The starting design is an 83-residue helical minibinder that lies against a helical stretch of phosphoribosyl-ATP pyrophosphatase from Alphaproteobacteria. Everything said here about structures and binding comes from computed predictions, not measurements.

The target's sequence is: MVDSLDRLYAAVLAAKRADPHTSRTARLLHSGRAKMAKKLAEEAIEVIIDAMHGGREAVIRESADLLYHLVVLWGAAGVNPKDVWKEMDRRERLLGIAEKLPKAAPEPEPRRQIVALESRRLHKRR

The binder starts as: GMSREEIRRRVEEIARNLESESDIERIFKLLSNLGYDADFIERVKRKMIRIFEEEDDLDYVRRLARDISNYMIELSKFFNASQ

Predicted structure:
């Protein structure tokens, strides 16, 4: 999982030097920060819609698209995913002593956000 | 063109009275003025039309259309400095 994003980041770095006419990622990188941010925002909107109505598989697909665009933006900003993982580890360590107590209370995931709602679909128009 | 506030006003009115696929088309025609890519507008529009076809609760569809539209309007401020 994390390895996949590290591999994607390496490909993004390689794409910085690639011809935009031969690589969609290179074209995106050359398109500028505003365009990269717009694409990230568009994928975030799609994840939200799918979380509310599109089902588990749609959320998985759009989440992958969101992560792709986030990693592209990291490449343009000079942010290595390893530094992001280090920051996540730092936040986890800051809750070290307290984590034993709060971890027992809030972190078990019996209450996952509902990603898919199984509805018995009835056509509204007959 | 049309200001972001005018787009919001018109979209909210259409969403509140939404009763057909053509109302969804009208919403996304207005939203297409915000600077999003055309293929993105088409994909989200088609998702909303599918939701309209599949959901029996029309008030839910209306609220979802309004909420997604408001997200799109707010995020578009990031793309354009016209606000």
């Amino acid at each position: 999982m994390v390895d996949s994003l590290d591999r994607l980041y390496a490909a993004v770095l390689a794409a910085k030097r690639a011809d935009p006419h031969t690589s969609r990622t290179a074209r995106l990188l050359h398109s500028g920060r505003a365009k990269m941010a717009k694409k990230l925002a568009e994928e975030a909107i799609e994840v939200i819609i799918d979380a509310m109505h599109g089902g588990r598989e749609a959320v998985i697909r759009e989440s992958a698209d969101l992560l792709y665009h986030l990693v592209v933006l990291w490449g343009a900003a000079g942010v290595n995913p390893k530094d992001v993982w280090k920051e996540m580890d730092r936040r986890e360590r800051l809750l070290g002593i307290a984590e034993k107590l709060p971890k027992a209370a809030p972190e078990p995931e019996p209450r996952r956000q509902i990603v898919a709602l199984e509805s018995r679909r009835l056509h509204k128009r007959r | 063109g049309m200001s972001r506030e005018e787009i919001r006003r018109r979209v909210e009115e259409i969403a509140r009275n939404l009763e057909s696929e053509s109302d969804i088309e009208r919403i996304f025609k207005l939203l297409s003025n915000l600077g999003y890519d055309a293929d993105f507008i088409e994909r989200v529009k088609r998702k909303m039309i599918r939701i309209f076809e599949e959901e029996d609760d029309l008030d839910y569809v209306r609220r979802l259309a309004r909420d997604i539209s408001n997200y799109m309007i707010e995020l578009s401020k990031f793309f354009n400095a016209s606000q």

The binder meets the target mainly with its third and fourth helices and the loop leading into the third. That loop and the third helix supply charges: Asp37 pairs with the target's Lys38 and Lys39, while Arg43 and Lys47 reach its Glu46. Between them, binder Phe40 rests on the target's Glu42, Ile45 and Glu46. The fourth helix lays mostly nonpolar side chains along a strip of the target running from Ala37 to Met52. Replacements are always in the binder, and each variant is built on and compared with the best design so far.

What happens when Val61 goes to Ala and Tyr71 to Leu? The modelled interface improves. Both sit in the fourth helix, where position 61 makes no steady target contact. Tyr71 lay against the target's Ile48, whereas leucine settles on Ile45, plausibly a good match between aliphatic side chains. Binder Glu54 also gains a hydrogen bond to the target's His53. The credit cannot be divided, and both replacements are carried forward.

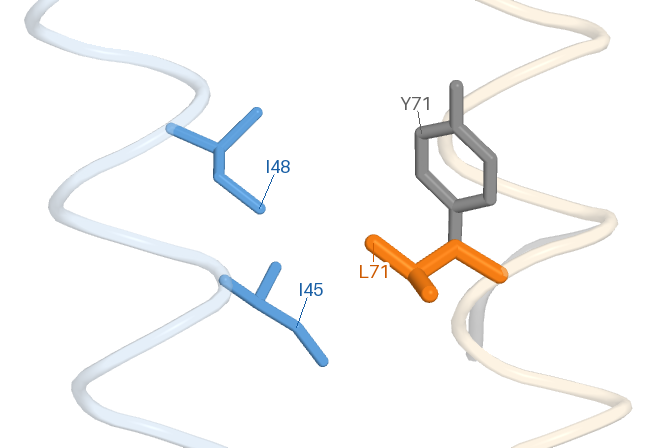
Tyr71 to Leu beside target Ile45 and Ile48, with the old side chain gray, the new one orange and target residues blue. Each close-up shows one of several predicted models, with close polar atoms joined by dashes; the text follows the consensus of the predictions, so the two can differ.

How about Glu19 to Arg with Phe78 to Val? The pair is predicted to be harmless but no help, and is not kept. Neither loop position 19 nor position 78 in the fourth helix holds a steady contact here, before or after, which may explain why a charge reversal and a lost ring matter so little.

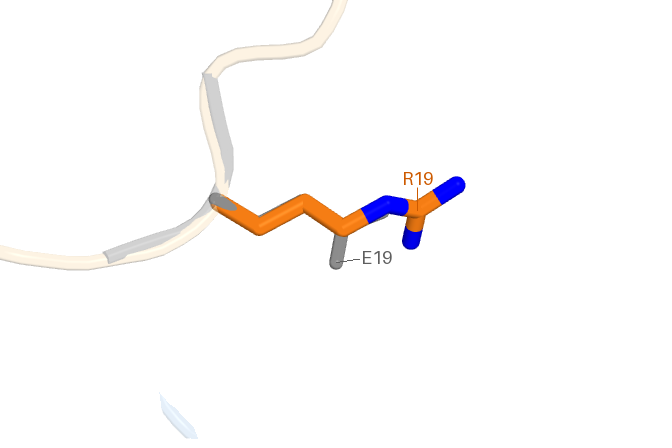
Glu19 to Arg, with no target residue close enough to draw.

What do Tyr60 to Val and Leu71 to Arg do? They give a poorer predicted binder. Tyr60 touched the target's Met52 and Leu71 its Ile45, and neither new residue keeps a steady contact. Valine is probably too short, and charged arginine a poor partner for isoleucine. A salt bridge gained between binder Lys47 and target Glu62 does not make up the difference.

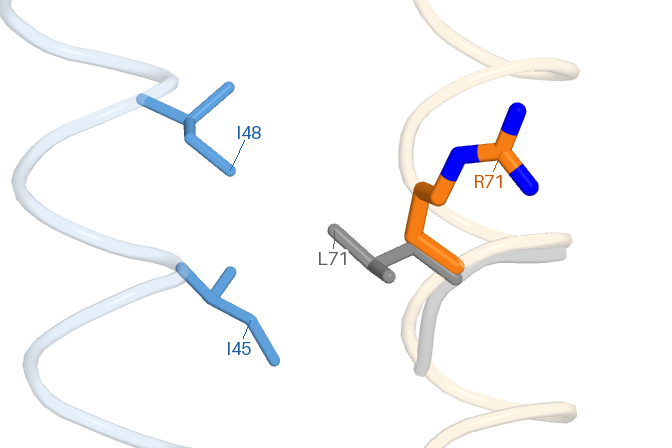
Leu71 to Arg near target Ile45 and Ile48.

Next, what of Tyr36 to Leu and Glu54 to Gln? The modelled interface deteriorates sharply, and the binder can no longer be placed with confidence. Loop residue Tyr36 had rested on the target's Glu42 and Ile45, while Glu54, in the third helix, hydrogen-bonded to its His53. Losing the ring or the charge could be responsible.

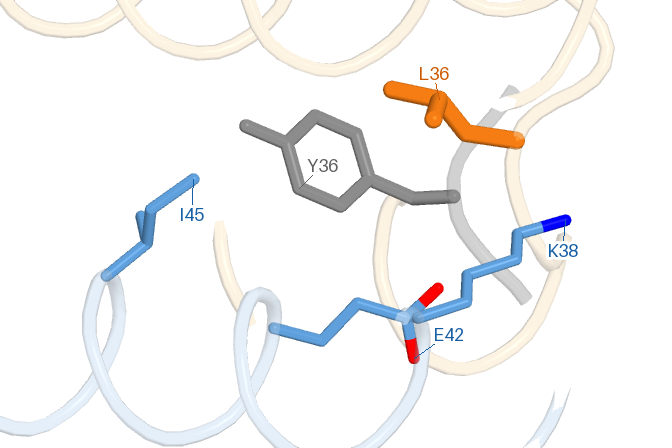
Tyr36 to Leu with target Lys38, Glu42 and Ile45.

And Tyr36 to Phe, paired with Glu55 to Phe? This is expected to hurt badly, again leaving no reliable pose. Phenylalanine keeps the ring at 36 but lacks the hydroxyl, and at loop position 55 it cannot reproduce glutamate's hydrogen bond to the target's His53. Both Tyr36 variants also remove an acid beside His53, so neither isolates the tyrosine's role.

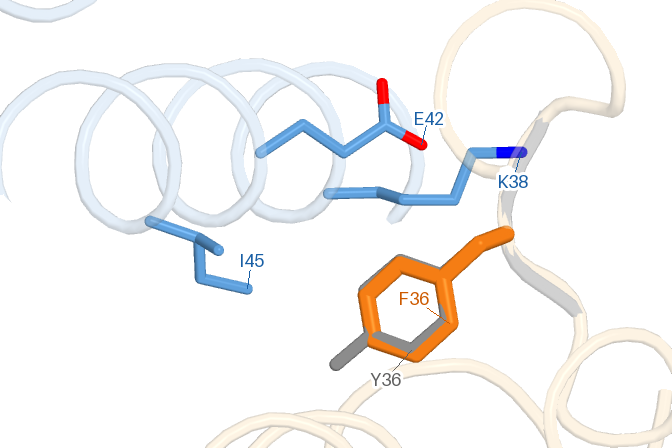
Tyr36 to Phe, laid onto the earlier pose, with target Lys38, Glu42 and Ile45.

What does Phe79 to Trp do on its own? It is expected to enhance affinity, and it joins the best design so far. Near the end of the fourth helix, both rings lie on the target's Lys38 and Ala41. With the partners unchanged, the likely explanation is that the broader indole covers more of the small alanine and the lysine's hydrocarbon stem.

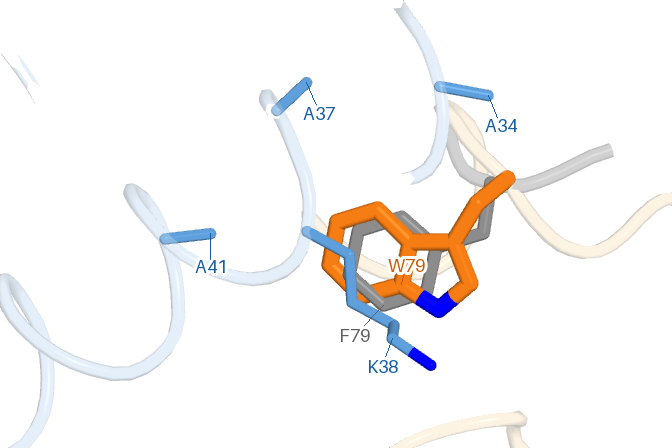
Phe79 to Trp among target Ala34, Ala37, Lys38 and Ala41.

How does the design respond to Glu21 to Tyr and Phe40 to Arg? It becomes a far poorer predicted binder, with no dependable placement. Glu21, in the second helix, had no steady contact, so suspicion falls on position 40. Its ring lay across the target's Glu42, Ile45 and Glu46. Arginine might seem suited to those acids, but the site probably needs a flat, nonpolar cover.

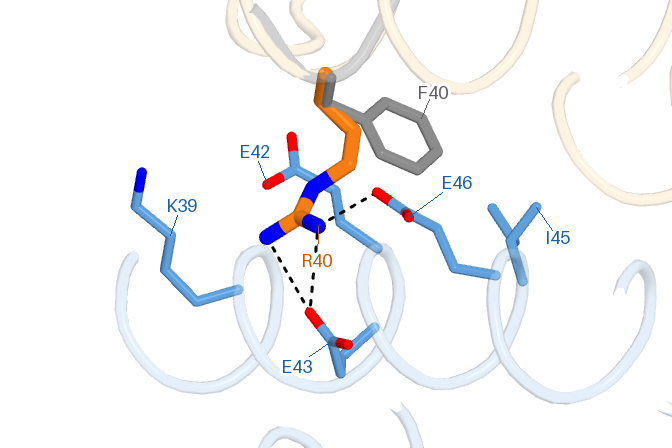
Phe40 to Arg facing target Lys39, Glu42, Glu43, Ile45 and Glu46.

What if Phe52 becomes Met and Phe78 becomes Val? The combination is predicted to be harmful. Binder position 52, in the third helix, has no steady contact either way. Phe78 only grazes the target's Ala34, and valine brushes Ala34 and Ala37. These contacts do not explain the decline, though altered packing within the binder might.

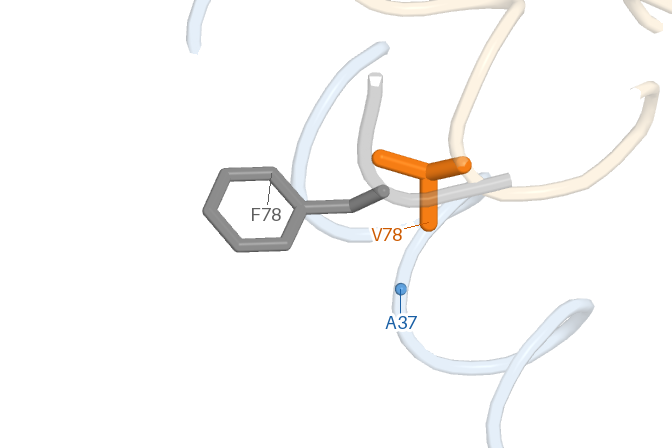
Phe78 to Val beside target Ala37.

Where do Leu75 to Glu and Trp79 to Tyr lead? The modelled interface deteriorates greatly. The new residues keep the old partners, target Ile45 for position 75 and target Lys38 and Ala41 for 79, but the binder shifts and its Tyr60 leaves the target's Met52. Pressing a carboxylate against isoleucine is probably costly, and the smaller ring may add to the loss.

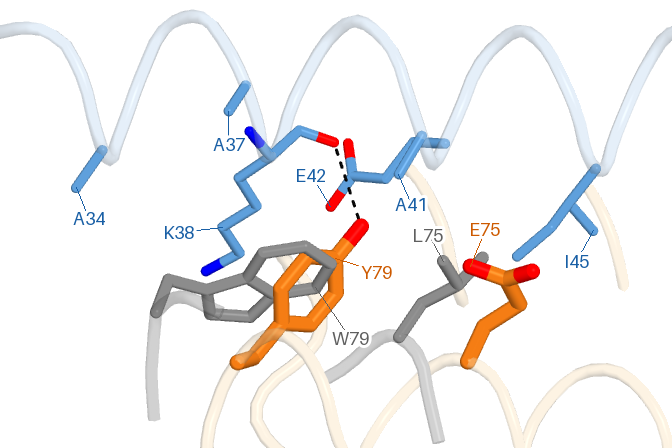
Trp79 to Tyr and Leu75 to Glu along target Ala34, Ala37, Lys38, Ala41, Glu42 and Ile45.

What comes of Leu64 to Phe with Ser82 to Gly? The result is a better predicted binder, and both replacements stay. In the fourth helix, Leu64 reached only the target's Met52, while phenylalanine spans Ile49, Met52 and His53. Binder Tyr60 trades Met52 for packing and a hydrogen bond with His53. Since position 82 in the tail has no steady contact, the ring is the likelier contributor.

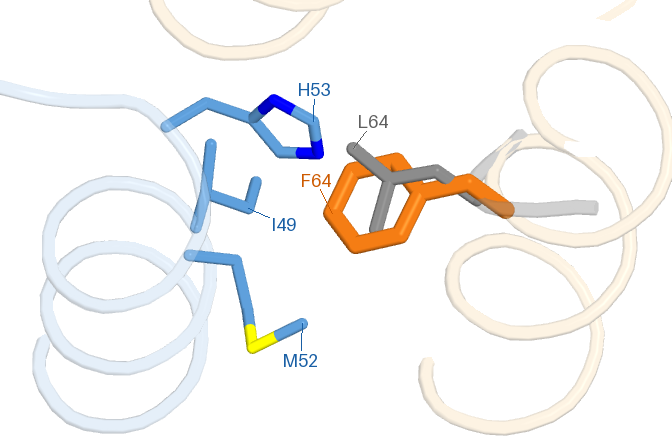
Leu64 to Phe against target Ile49, Met52 and His53.

Do Met2 to Leu and Arg4 to Ile make a difference? The modelled interface is essentially unchanged, so they are left behind. Both lie at the binder's amino terminus, with no steady hold on the target in either form.

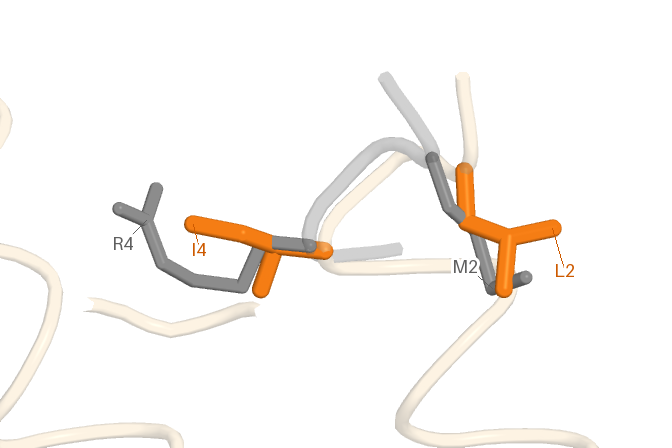
Met2 to Leu and Arg4 to Ile, with no target residue near enough to show.

What about Asn17 to Arg and Asn33 to Gln? They are expected to reduce affinity substantially. These positions, in the first and second helices, make no steady target contact before or after, yet binder Leu71 loses its contact with the target's Ile45. The effect seems indirect, and the contacts do not account for its size.

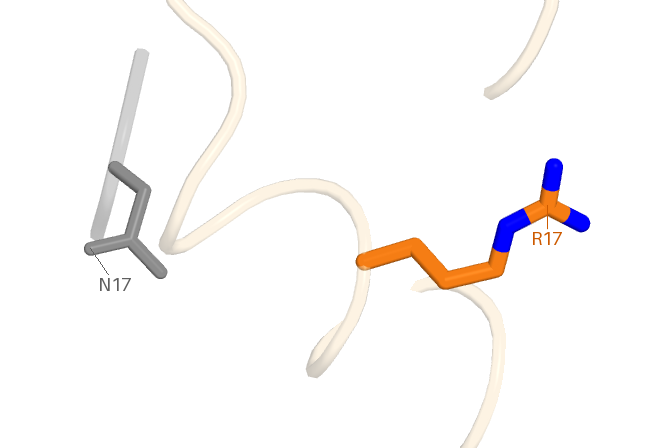
Asn17 to Arg, with no target residue within drawing range.

How do Met48 to Tyr and Phe64 to Val fare? They are expected to hurt. Binder position 48, in the third helix, has no steady contact with either side chain. Valine at 64 gives up the ring's contacts with the target's Ile49, Met52 and His53, and binder Trp79 loses touch with target Ala34. This fits the idea that position 64 needs reach.

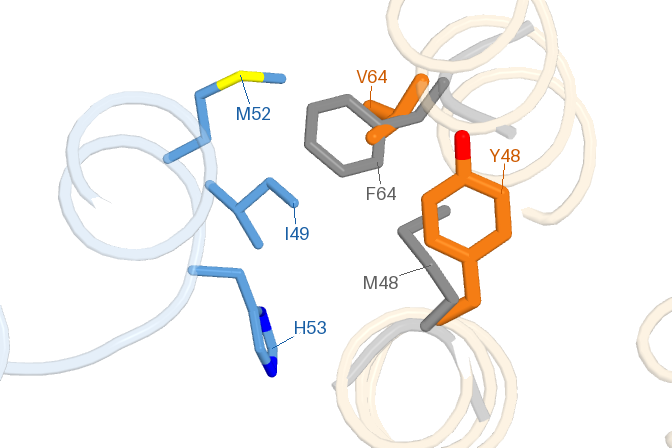
Phe64 to Val and Met48 to Tyr near target Ile49, Met52 and His53.

What follows from Asp37 to Ser and Lys47 to Asn? The variant is a much poorer predicted binder. Serine hydrogen-bonds to the target's Lys39 and Glu42 and removes a like-charge encounter with Glu42, but forfeits the salt bridges to Lys38 and Lys39. Asparagine still touches target Ile49 but loses lysine's salt bridges to Glu46 and Asp50. Neutral polar groups apparently cannot stand in for both charges at once.

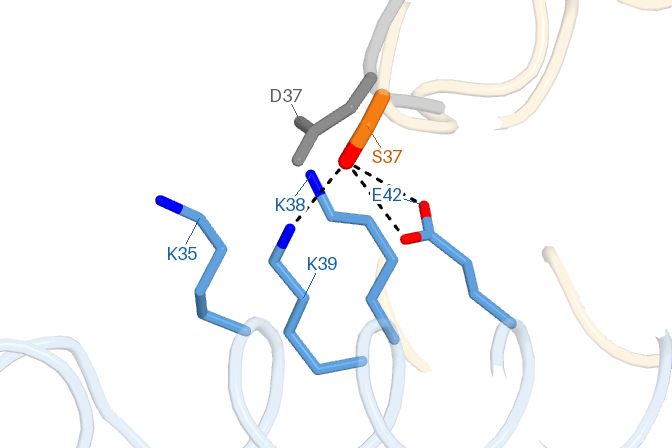
Asp37 to Ser with target Lys35, Lys38, Lys39 and Glu42.

What is the effect of Phe40 to Lys and Ile51 to His? It is predicted to be very harmful, and the binder's position becomes uncertain. The third helix loses both the ring that covered target Ile45 and its flanking glutamates, and the isoleucine that leaned on target His53. As with arginine, a positive charge seems a poor substitute at 40, though each was tried alongside another replacement.

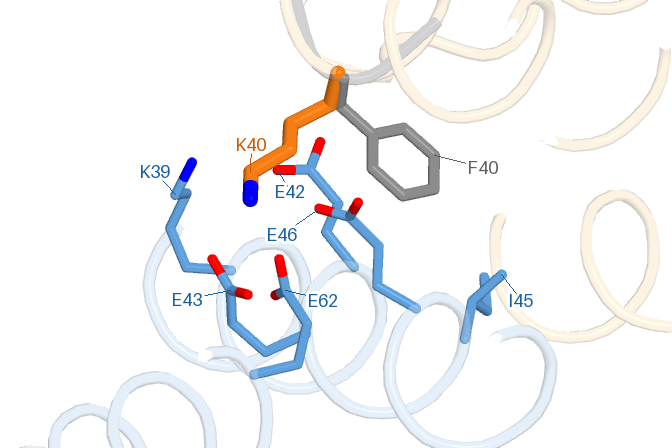
Phe40 to Lys, laid onto the earlier pose, with target Lys39, Glu42, Glu43, Ile45, Glu46 and Glu62.

What happens with Glu53 to Arg and Leu71 to Tyr? The modelled interface deteriorates. Binder position 53, in the third helix, has no steady contact in either form. Returning to tyrosine at 71 surrenders the contact with target Ile45 without recovering Ile48. That agrees with the earlier hints that leucine suits this spot, although the charge reversal may contribute.

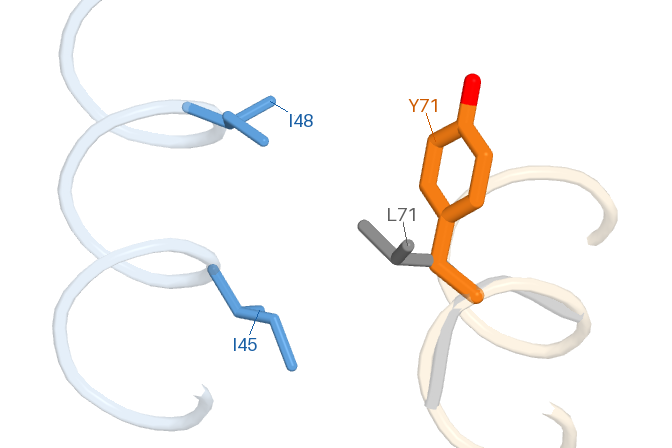
Leu71 to Tyr beside target Ile45 and Ile48.

And if Asp39 becomes Gly and Ala65 becomes Ile? The pair is expected to help, and both are carried forward. Neither position, in the third and fourth helices respectively, contacts the target steadily. However, binder Met48 now rests on target Ile49, and binder Glu55 regains its packing and hydrogen bond with target His53. A subtle adjustment of the binder's helices could be the cause.

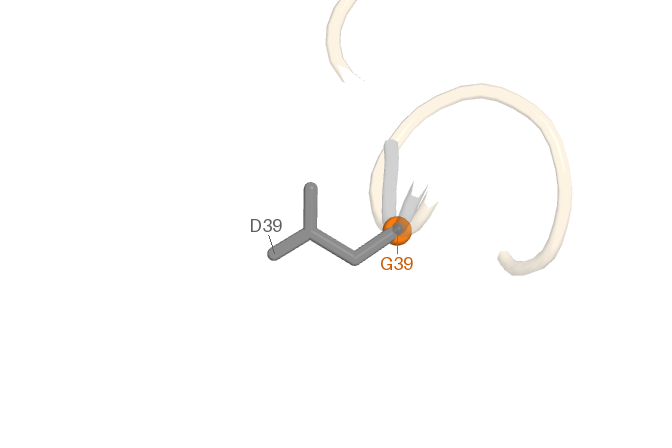
Asp39 to Gly, with no target residue close enough to appear.

How do Ala38 to Pro and Phe78 to Val play out? They are expected to reduce affinity. Binder position 38 has no steady contact, and position 78 merely swaps a glancing touch on target Ala34 for one on Ala37. Proline may disturb the start of the third helix, beside Asp37. The contacts offer little explanation, and valine at 78 was tolerated in one earlier pairing.

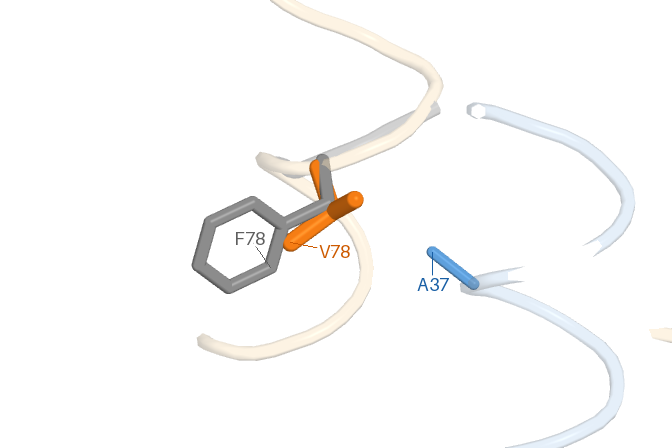
Phe78 to Val next to target Ala37.

What do Glu19 to Arg and Ser22 to Glu bring? Predicted binding stays about level, and neither is adopted. These positions, in a loop and the adjoining second helix, make no steady target contact with old or new side chains, so their charges seem to matter little.

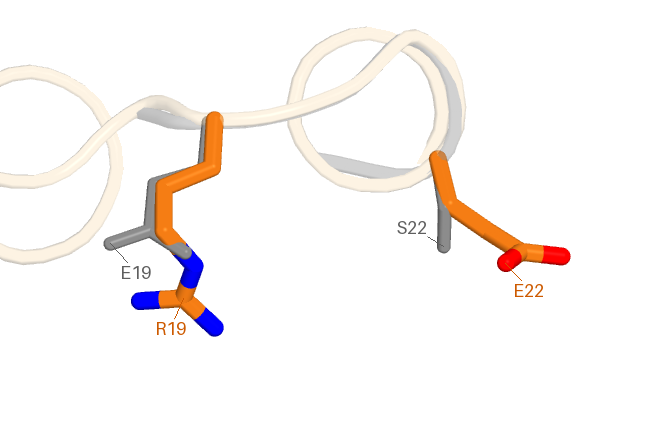
Glu19 to Arg and Ser22 to Glu, with no target residue nearby to draw.

The best design overall carries Asp39 to Gly, Val61 to Ala, Leu64 to Phe, Ala65 to Ile, Tyr71 to Leu, Phe79 to Trp and Ser82 to Gly. It is a far better predicted binder than the start, with a confidently modelled interface.

Its sequence is: GMSREEIRRRVEEIARNLESESDIERIFKLLSNLGYDAGFIERVKRKMIRIFEEEDDLDYARRFIRDISNLMIELSKFWNAGQ

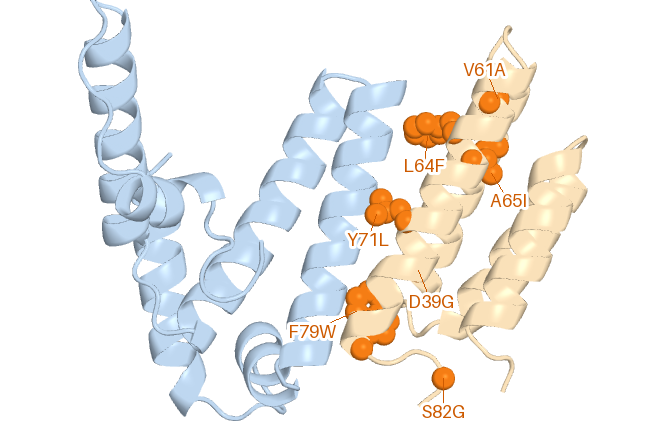
The whole final complex, with the target pale blue, the binder pale orange and side chains that differ from the start as orange spheres.

The predictions favor a binder that covers this target's nonpolar strip from end to end. Large aromatic side chains suit the ends: binder Trp79 over target Ala34, Ala37, Lys38 and Ala41, and binder Phe64 over target Ile49, Met52 and His53. Between them, the target's Ile45 is best served by binder Leu71, Leu75 and the ring of Phe40, and its Ile49 by binder Val44, Met48 and Ile68. Only the tryptophan's benefit was isolated, so the other preferences are inferences.

Alongside that strip, the models favor complementary charges, with binder Asp37 facing target Lys38 and Lys39, and binder Arg43 and Lys47 facing the acidic patch of Glu46 and Asp50. They also favor keeping binder Tyr36 against target Glu42, and surrounding target His53 with binder Ile51 and the hydrogen-bonding Glu55 and Tyr60. They argue against charges at binder positions 40, 71 and 75, short side chains at 60 and 64, and neutralizing Asp37 and Lys47 together. Positions that never touch the target also deserve care, since replacing them can move predicted binding in either direction.